Engineer: The target is a thiol:disulfide interchange protein from Betaproteobacteria: MKRIWLTLMFAASLASAVHADDAAVRATLQKVFPGKPVQDIQKTPVSGVVEAAVAGQVFYVTEDGRFILGGPLFDVAADRNLTDARLDKLNAIPFDSLNLDWSITLVKGNGERRIAIFEDPDCPYCKALEETLRSVDNLTIHVFLYPIDQLHPQAAAKSRAVWCAPDRATAWEEIMHNGTVPAGPADCATPIADIAALAARHRINGTPTTILSDGSRLVGALPRAKLEQALQKAAARSPMNSQPKNKVGK

The starting binder is a nanobody of 124 residues: EVQLVESGGGVVQPGGSLRLSCAASGFGFDVIASYWYRQAAGIERELIASISSGGSTNYADSVKGRFTISRDNSENTMYLQMNSLRAEDTGLYYCVKVVSRRTPDNPGNEQVHWGQGTLVTVSS

Predicted starting complex, target first:
């Protein structure tokens, strides 16, 4: 009882000191990033260095506010990228906030592990991810068509052709693996503009971007081993996967 | 992760010149292409100039011969030299960059980033 309360009192004293440093750090970041809120100023394991969030990014600032460090901050002893862990929490997207009616759904195996992927059909990293996904089983994949018009001038038209196809899942697989653009009408109503607005709200500005069932975000075409590790971690955190694994074997 | 900072906007007389710049901050990315868009009051954003990583440029007809896009790859900075400015060139000018981003733990994606814009006013 007394030891816990003394620890809390000691922590309160440190919080007061962090408040004074917070003002200098906030002033510096507000000067560098005018008009953007400075959020979540916290201590780091590096003495004299705090972290703060601005516009979905993490910055490290000396507590006197004189220096900004671009990161990342890697804990060598723990073999852990502290910046990535912070970004995962800062930019998490609740899976249930995604409108799955705007997606193309592909189910592999038992489909128990759910992911959403924002993809451009002409993005080479999206094609690399789709190739990797061929070797990953027991997934439900929700593809959100997200063409980057500036870079891939045919991607919007290809995305409309896939969406308007009678079998969107087959059309998506054919275009990503074989380059086959669906024949037929491509002038149906599509969710592509709605997807772009959703992406803007969540600061999804690139492809591929993968959202896992626990809301964590993967950016880029991860190798299979890293993707499996992330899927395992998301499943351990998700309350949706409450059934024992041995029931799925039937 | 990538921040774009425009500068060089301001008030200028017709026939005058301005030079806009756009610097990309951050690390772990390569710029694929850069763009200048402009938005006059009540009008949709208009693409006015582009430059690829290989140096190929393109211009809207309204600015050809008057505007020049260029870059300094050593500083990840893009420029727009605007000469013979007209009243119709008044607007908010946006820097846009498409980047390829790779980190040791994440082998890459393609990203589009927009700046906040810099205001150009050509007084009549």
């Amino acid at each position: 009882m007394k030891r816990i309360w003394l620890t809390l009192m000691f922590a309160a004293s440190l919080a007061s000191a962090v408040h004074a440093d917070d003002a200098a750090v906030r002033a510096t970041l507000q000067k560098v990033f005018p008009g953007k809120p400075v959020q979540d100023i916290q201590k780091t394991p590096v003495s004299g260095v705090v972290e703060a969030a601005v516009a979905g990014q993490v910055f490290y600032v000396t507590e006197d506010g004189r220096f900004i460090l671009g990161g990342p901050l890697f804990d060598v002893a723990a073999d852990r990228n502290l910046t990535d862990a912070r970004l995962d929490k800062l930019n998490a997207i609740p899976f249930d906030s995604l409108n799955l009616d705007w997606s193309i759904t592909l189910v592999k195996g038992n489909g128990e592990r759910r992911i959403a992927i924002f993809e451009d059909p002409d993005c080479p990293y999206c094609k690399a991810l789709e190739e990797t996904l061929r070797s990953v089983d027991n997934l439900t994949i929700h593809v959100f068509l997200y063409p980057i018009d500036q870079l891939h001038p045919q991607a919007a038209a290809k995305s409309r052709a896939v969406w308007c196809a009678p079998d969107r899942a087959t059309a998506w697989e054919e275009i990503m693996h074989n380059g086959t653009v669906p024949a037929g009408p491509a002038d149906c109503a599509t969710p592509i503009a709605d997807i772009a607005a959703l992406a803007a709200r969540h600061r999804i500005n690139g492809t591929p971007t993968t959202i896992l069932s626990d809301g964590s975000r993967l950016v880029g075409a991860l190798p299979r081993a890293k993707l499996e590790q992330a899927l395992q971690k998301a499943a351990a955190r998700s309350p949706m996967n409450s059934q024992p694994k041995n029931k799925v074997g039937k | 992760e990538v921040q774009l900072v425009e500068s060089g906007g301001g008030v200028v007389q017709p026939g005058g010149s301005l030079r806009l710049s756009c610097a990309a901050s951050g690390f772990g990315f390569d710029v694929i292409a850069s763009y200048w868009y402009r938005q006059a009051a009540g009008i949709e954003r208009e693409l006015i100039a582009s430059i690829s990583s290989g140096g190929s440029t393109n211009y809207a007809d309204s600015v050809k011969g008057r505007f020049t896009i260029s870059r300094d790859n050593s500083e990840n900075t893009m420029y727009l030299q605007m000469n013979s400015l007209r009243a119709e060139d008044t607007g908010l000018y946006y820097c846009v960059k498409v980047v390829s981003r790779r980190t040791p733990d994440n082998p890459g994606n393609e990203q589009v980033h927009w700046g906040q814009g810099t205001l150009v006013t050509v007084s009549s």

Numbering runs sequentially along each chain, without an antibody scheme. How does the nanobody sit?

Analyst: The structures and binding outcomes here are all predictions, with no measurements behind them. CDR3 makes most of the contacts. Its Glu110 lies against target Cys123, Tyr125 and Leu151 and hydrogen-bonds to His152, while its Asp105 forms a salt bridge with target Lys226. Binder Gly108, Glu110 and Val112 pair backbone to backbone with target Ala221, Thr207 and Asn205, respectively. From CDR1, Ile32 meets target Leu151 and Tyr35 meets target Gln150.

Engineer: The first mutant changes binder phenylalanine 27 to arginine and serine 100 to asparagine. Phe27 rests on target Pro72, and Ser100 hydrogen-bonds to target Tyr125. Is the pair neutral for binding?

Analyst: No, it is predicted to be beneficial, and it becomes the reference, the best design so far and the base for further substitutions. Arg27 has no lasting contact, while Asn100 keeps the bond to target Tyr125 and also packs against it. Binder Asn109 gains bonds to the backbone of target Thr207 and Pro208, though binder Gly108 loses its backbone bond. A better seated CDR3 may explain the gain, but neither substitution can be credited alone.

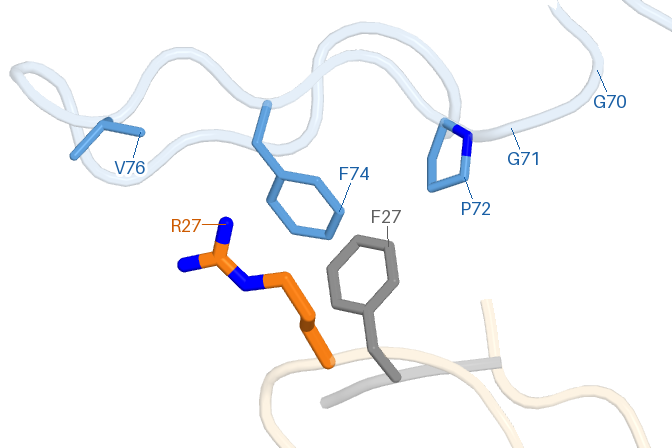
Phenylalanine 27 to arginine near target Pro72 and Phe74, with the old side chain gray, the new one orange and target residues blue. These views use one predicted model apiece and draw its polar contacts as dashes; only those that persist from model to model count as bonds in the text.

Engineer: Next come glycine 108 to asparagine and glutamate 110 to aspartate. Gly108 now only grazes target Tyr125, Pro208, Gly220 and Ala221, and Glu110 has its starting contacts. Do these weaken or strengthen binding?

Analyst: They greatly weaken predicted binding, and no reliable pose emerges. Aspartate may be too short to reach target His152, or asparagine may crowd the loop.

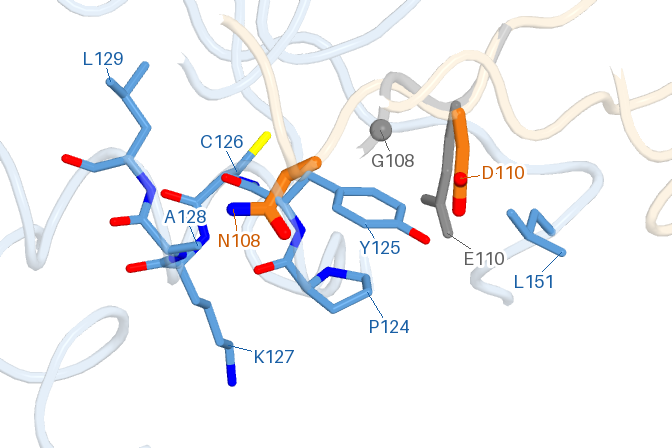
Glutamate 110 to aspartate and glycine 108 to asparagine, overlaid on the reference pose near target Tyr125 and Leu151.

Engineer: Binder Pro107 leans on target Tyr125 and Ala221. What does proline 107 to leucine do to the strength of the complex?

Analyst: It strengthens it in the prediction, so this mutant is the new reference. Leu107 touches target Ala221 and Pro223, and both it and binder Gly108 form backbone bonds with Ala221. Proline lacks an amide hydrogen and restricts the chain, so replacing it probably lets the backbones pair better.

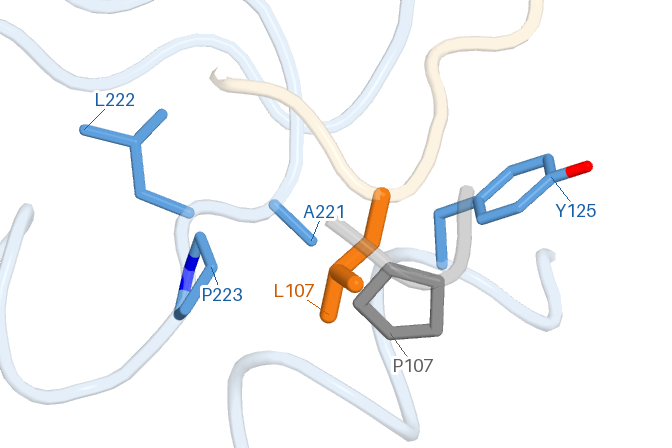
Proline 107 to leucine beside target Ala221 and Pro223.

Engineer: Binder Glu110 sits among target Cys123, Pro124, Tyr125 and Leu151, bonded to His152 and the Thr207 backbone. Is glutamate 110 to alanine neutral?

Analyst: No, it is predicted to be severely detrimental, leaving the binder's placement uncertain. Alanine could still make the backbone bond, so the loss likely comes from the missing side-chain packing and bond to target His152.

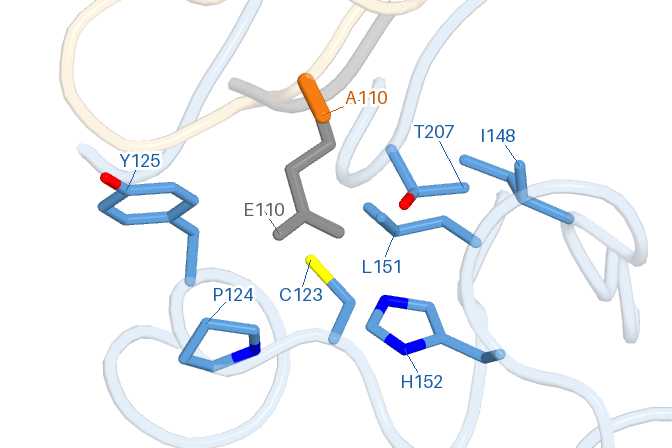
Glutamate 110 to alanine, overlaid on the reference pose near target Cys123 and His152.

Engineer: Binder Gln111 lies against target Gly206. Does glutamine 111 to asparagine weaken or strengthen binding?

Analyst: It sharply weakens computed binding, with no dependable pose. The amide survives on a shorter chain, so reach may matter, but that modest contact hardly explains so large a loss.

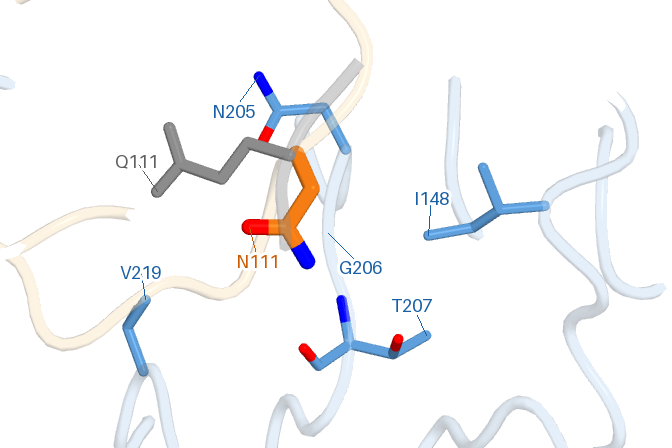
Glutamine 111 to asparagine, overlaid on the reference pose near target Asn205 and Gly206.

Engineer: What does glutamate 110 to asparagine do to the complex, given that it replaces the partner of target His152?

Analyst: It is predicted to weaken it greatly, and the binding geometry is unresolved. Asparagine can hydrogen-bond but is shorter and uncharged, which suggests polarity alone is insufficient.

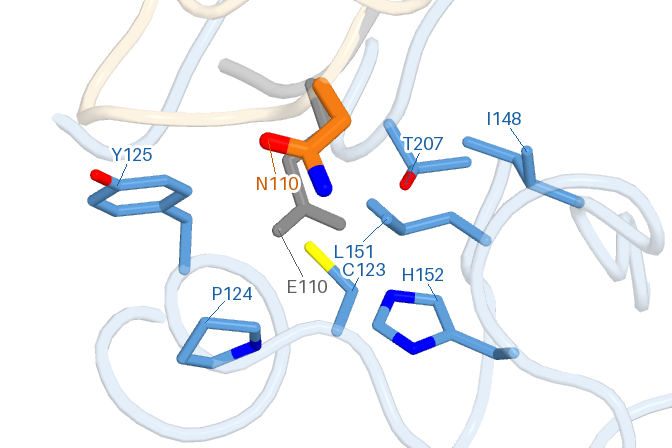
Glutamate 110 to asparagine, overlaid on the reference pose near target Tyr125 and His152.

Engineer: Binder Leu107 touches target Ala221 and Pro223 and bonds to the Ala221 backbone. Is leucine 107 to glutamate neutral?

Analyst: Yes, about neutral in the prediction, and the reference keeps leucine. Glu107 loses the packing but retains the backbone bond, while binder Val112 gains a bond to target Asn205. The backbone at 107 seems to matter more than leucine's hydrophobic surface.

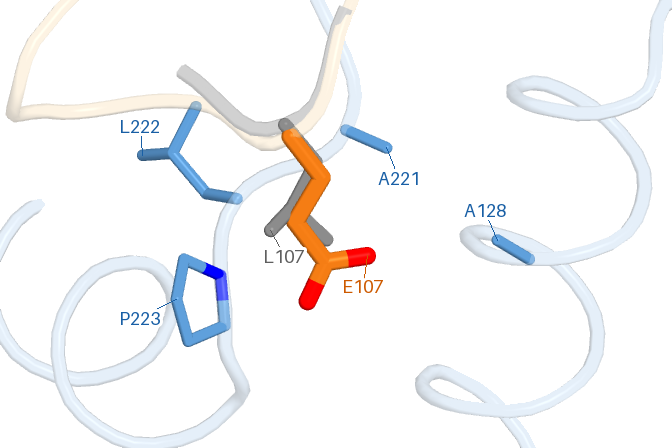
Leucine 107 to glutamate beside target Ala221 and Pro223.

Engineer: Take glycine 108 to glutamine with glutamate 110 to histidine. The old residues bond to target Ala221 and His152, respectively. Is binding weaker or stronger?

Analyst: Far weaker, as modelled, with no trustworthy pose. Histidine lacks glutamate's negative charge and flexible reach, and glutamine adds bulk where the backbones meet. Either could be responsible.

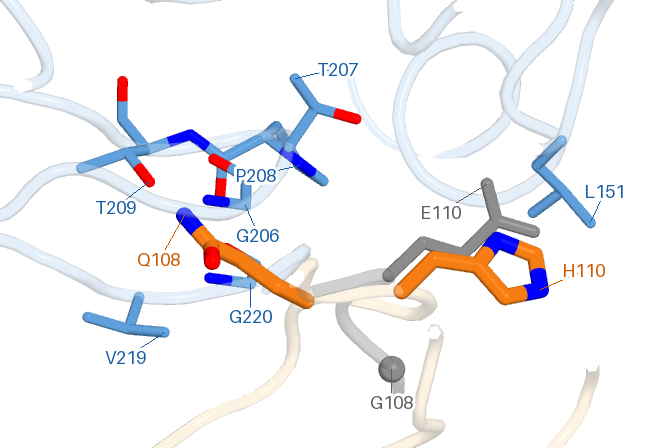
Glutamate 110 to histidine and glycine 108 to glutamine, overlaid on the reference pose near target Leu151, Thr207 and Gly220.

Engineer: Binder Asp105 makes the salt bridge to target Lys226. What does aspartate 105 to tryptophan do to the complex?

Analyst: It weakens it drastically in the prediction, and the binder cannot be placed with confidence. Losing the charge pair is a likely cause, though the large ring may also fit poorly.

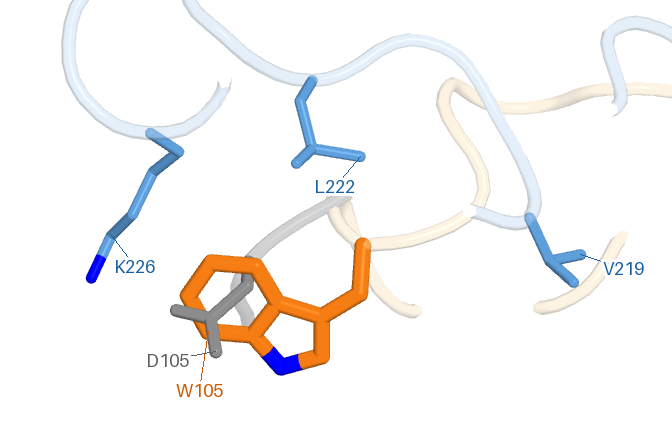
Aspartate 105 to tryptophan, overlaid on the reference pose near target Leu222 and Lys226.

Engineer: Glycine 108 to histidine with glutamate 110 to tryptophan again replaces the partners of target Ala221 and His152. Is that neutral?

Analyst: No, it is expected to be highly detrimental, and no clear pose results. Rings may be too bulky for this stretch, though losing the glutamate could suffice.

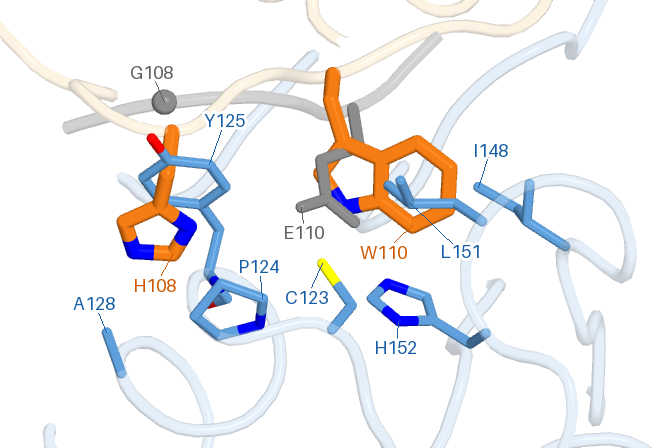
Glutamate 110 to tryptophan and glycine 108 to histidine, overlaid on the reference pose near target Tyr125 and His152.

Engineer: Binder Asn100 bonds to and rests on target Tyr125, which binder Glu110 also touches. Do asparagine 100 to phenylalanine and glutamate 110 to aspartate weaken or strengthen binding?

Analyst: They weaken predicted binding severely, leaving no reliable contacts to read. Both mutants with Asp110 fare badly, hinting that charge needs the reach to go with it, but each carries another substitution.

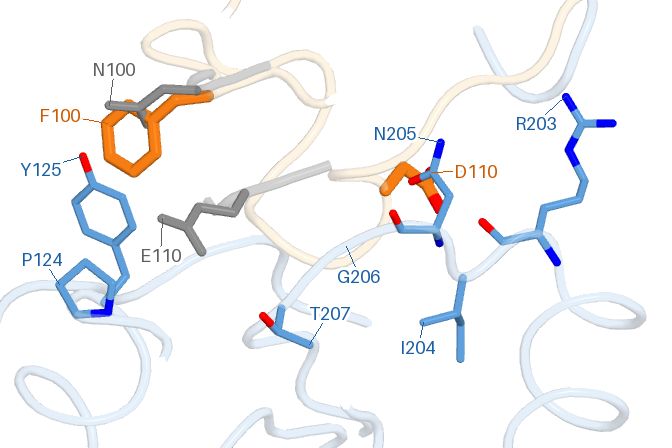
Glutamate 110 to aspartate and asparagine 100 to phenylalanine, overlaid on the reference pose near target Tyr125 and Thr207.

Engineer: Binder Arg102 brushes target Tyr125, and binder Gly108 bonds to target Ala221. What do arginine 102 to tyrosine and glycine 108 to tyrosine do to the complex?

Analyst: They weaken it in the prediction, though a pose remains. Tyr102 finds no stable partner. Tyr108 rests on target Tyr125 but loses the backbone bond, and binder Asn106 loses its bond to target Val219 and its contact with Gly220. The new packing apparently fails to make up for this, although the substitutions' effects cannot be separated.

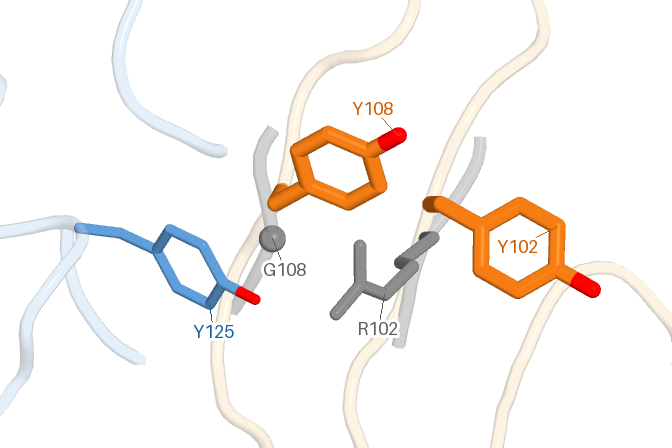
Glycine 108 to tyrosine and arginine 102 to tyrosine beside target Tyr125.

Engineer: Are arginine 102 to tryptophan and leucine 107 to phenylalanine neutral together? The arginine skims target Tyr125, and the leucine lies on target Ala221 and Pro223.

Analyst: No, they are computed to be very detrimental, with no settled pose. Phenylalanine could still offer the backbone bond, so bulk at either position is a possible cause, but the contacts do not settle it.

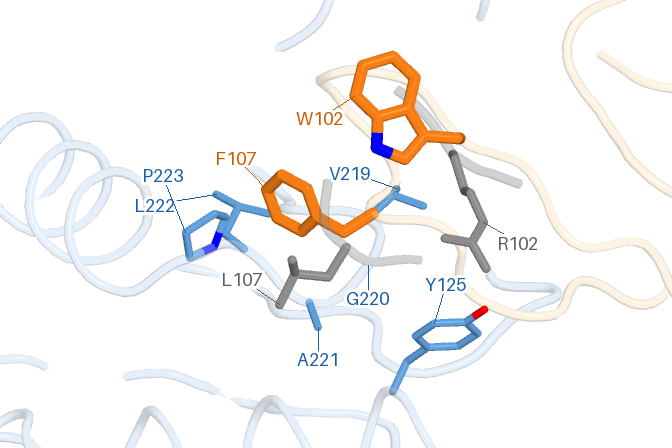
Leucine 107 to phenylalanine and arginine 102 to tryptophan, overlaid on the reference pose near target Tyr125 and Ala221.

Engineer: Binder Asn106 bonds to the backbone of target Val219 and Ala221 and touches Gly220. Does asparagine 106 to isoleucine weaken or strengthen binding?

Analyst: Neither; predicted binding is about steady, and Asn106 stays. Ile106 gives up those bonds and packs against target Leu222, while binder Glu1 picks up a contact with target Gln57. Hydrophobic contact may offset the lost bonds.

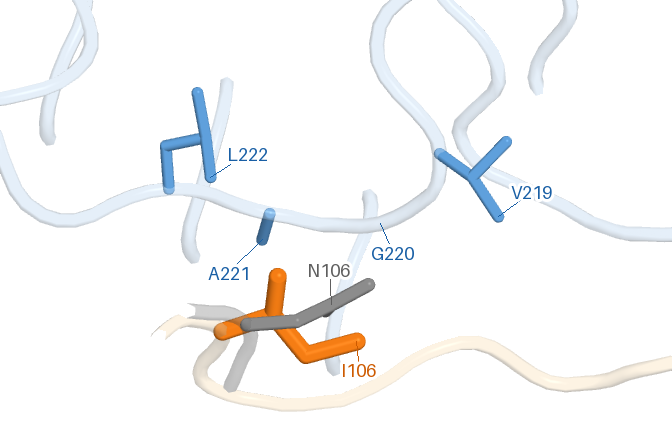
Asparagine 106 to isoleucine beside target Val219 and Leu222.

Engineer: What about aspartate 105 to tryptophan with valine 112 to tyrosine? Asp105 pairs with target Lys226, while Val112 touches target Ile148 and bonds to the Asn205 backbone. What happens to the complex?

Analyst: It is predicted to be much weaker, with an uncertain arrangement. Trp105 does that by itself, so this says little about Tyr112.

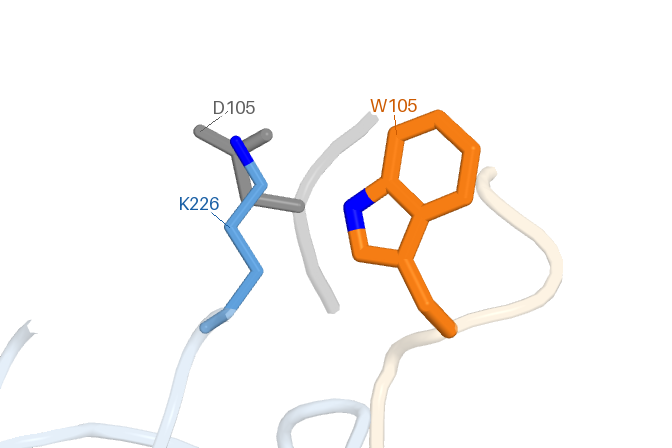
Aspartate 105 to tryptophan, overlaid on the reference pose near target Lys226.

Engineer: Is arginine 102 to threonine with glutamate 110 to serine neutral? Arg102 has only its light touch on target Tyr125, whereas Glu110 reaches past Cys123 to target His152.

Analyst: No, it is strongly detrimental in the prediction, with no convincing pose. Serine, like alanine, is probably too short to replace glutamate, though Thr102 may contribute.

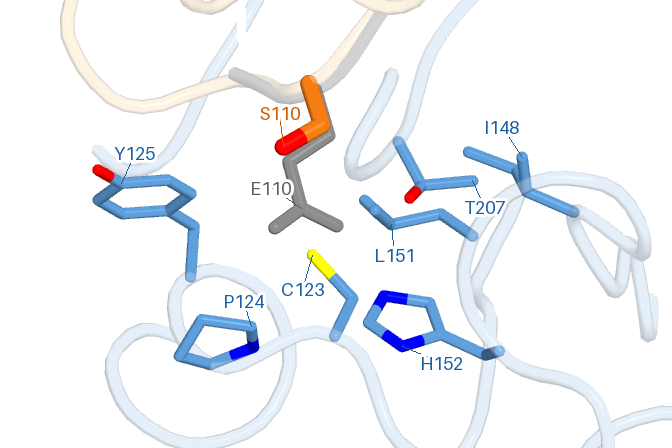
Glutamate 110 to serine, overlaid on the reference pose near target Cys123 and His152.

Engineer: Binder Tyr35 touches target Gln150 and bonds to its backbone. Binder Asn109 bonds to the backbone of target Thr207 and Pro208 and lies on Val219 and Gly220. Do tyrosine 35 to histidine and asparagine 109 to serine weaken or strengthen binding?

Analyst: They strengthen predicted binding, and both enter the reference. His35 keeps tyrosine's contacts, while Ser109 only skims the target. Binder Val98 and Val112 gain packing on target Gln150, and Val112 adds a bond to target Asn205, though binder Asn100 loses its bond to target Tyr125. Smaller side chains may let the binder settle toward Gln150, but neither substitution is isolated.

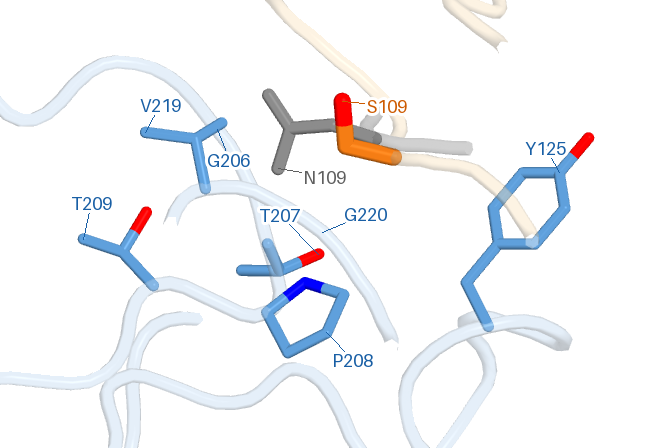
Asparagine 109 to serine among target Thr207, Pro208 and Val219.

Engineer: Which design is best overall?

Analyst: This reference, predicted to bind far better than the start and with a confident interface. It carries Arg27, His35, Asn100, Leu107 and Ser109: EVQLVESGGGVVQPGGSLRLSCAASGRGFDVIASHWYRQAAGIERELIASISSGGSTNYADSVKGRFTISRDNSENTMYLQMNSLRAEDTGLYYCVKVVNRRTPDNLGSEQVHWGQGTLVTVSS

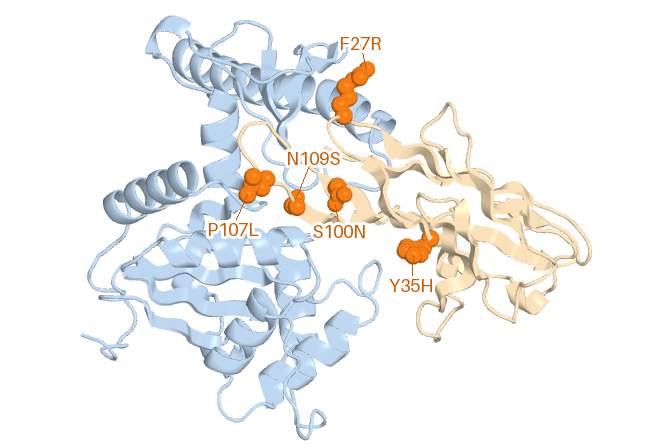
The whole final complex, with the target pale blue, the binder pale orange and side chains that differ from the start as orange spheres.

Engineer: So what does this target want from a binder?

Analyst: The predictions favor a CDR3 that pairs its backbone with the target's: binder 107 and 108 with Ala221, 110 with Thr207, and 112 with Asn205. They favor glutamate at 110 to reach target His152, aspartate at 105 opposite target Lys226, and glutamine over asparagine at 111. Binder Ile32, His35, Val98 and Val112 cover target Gln150 and Leu151.

There is latitude at binder 106, where asparagine and isoleucine fare alike, and at 107, where leucine improves on proline and glutamate does about as well. The predictions argue against shortening 110 or 111 and against giving up either acid at 105 or 110. Glycine at 108 and no aromatic ring at 102 or 107 look safest, though that evidence comes only from paired substitutions.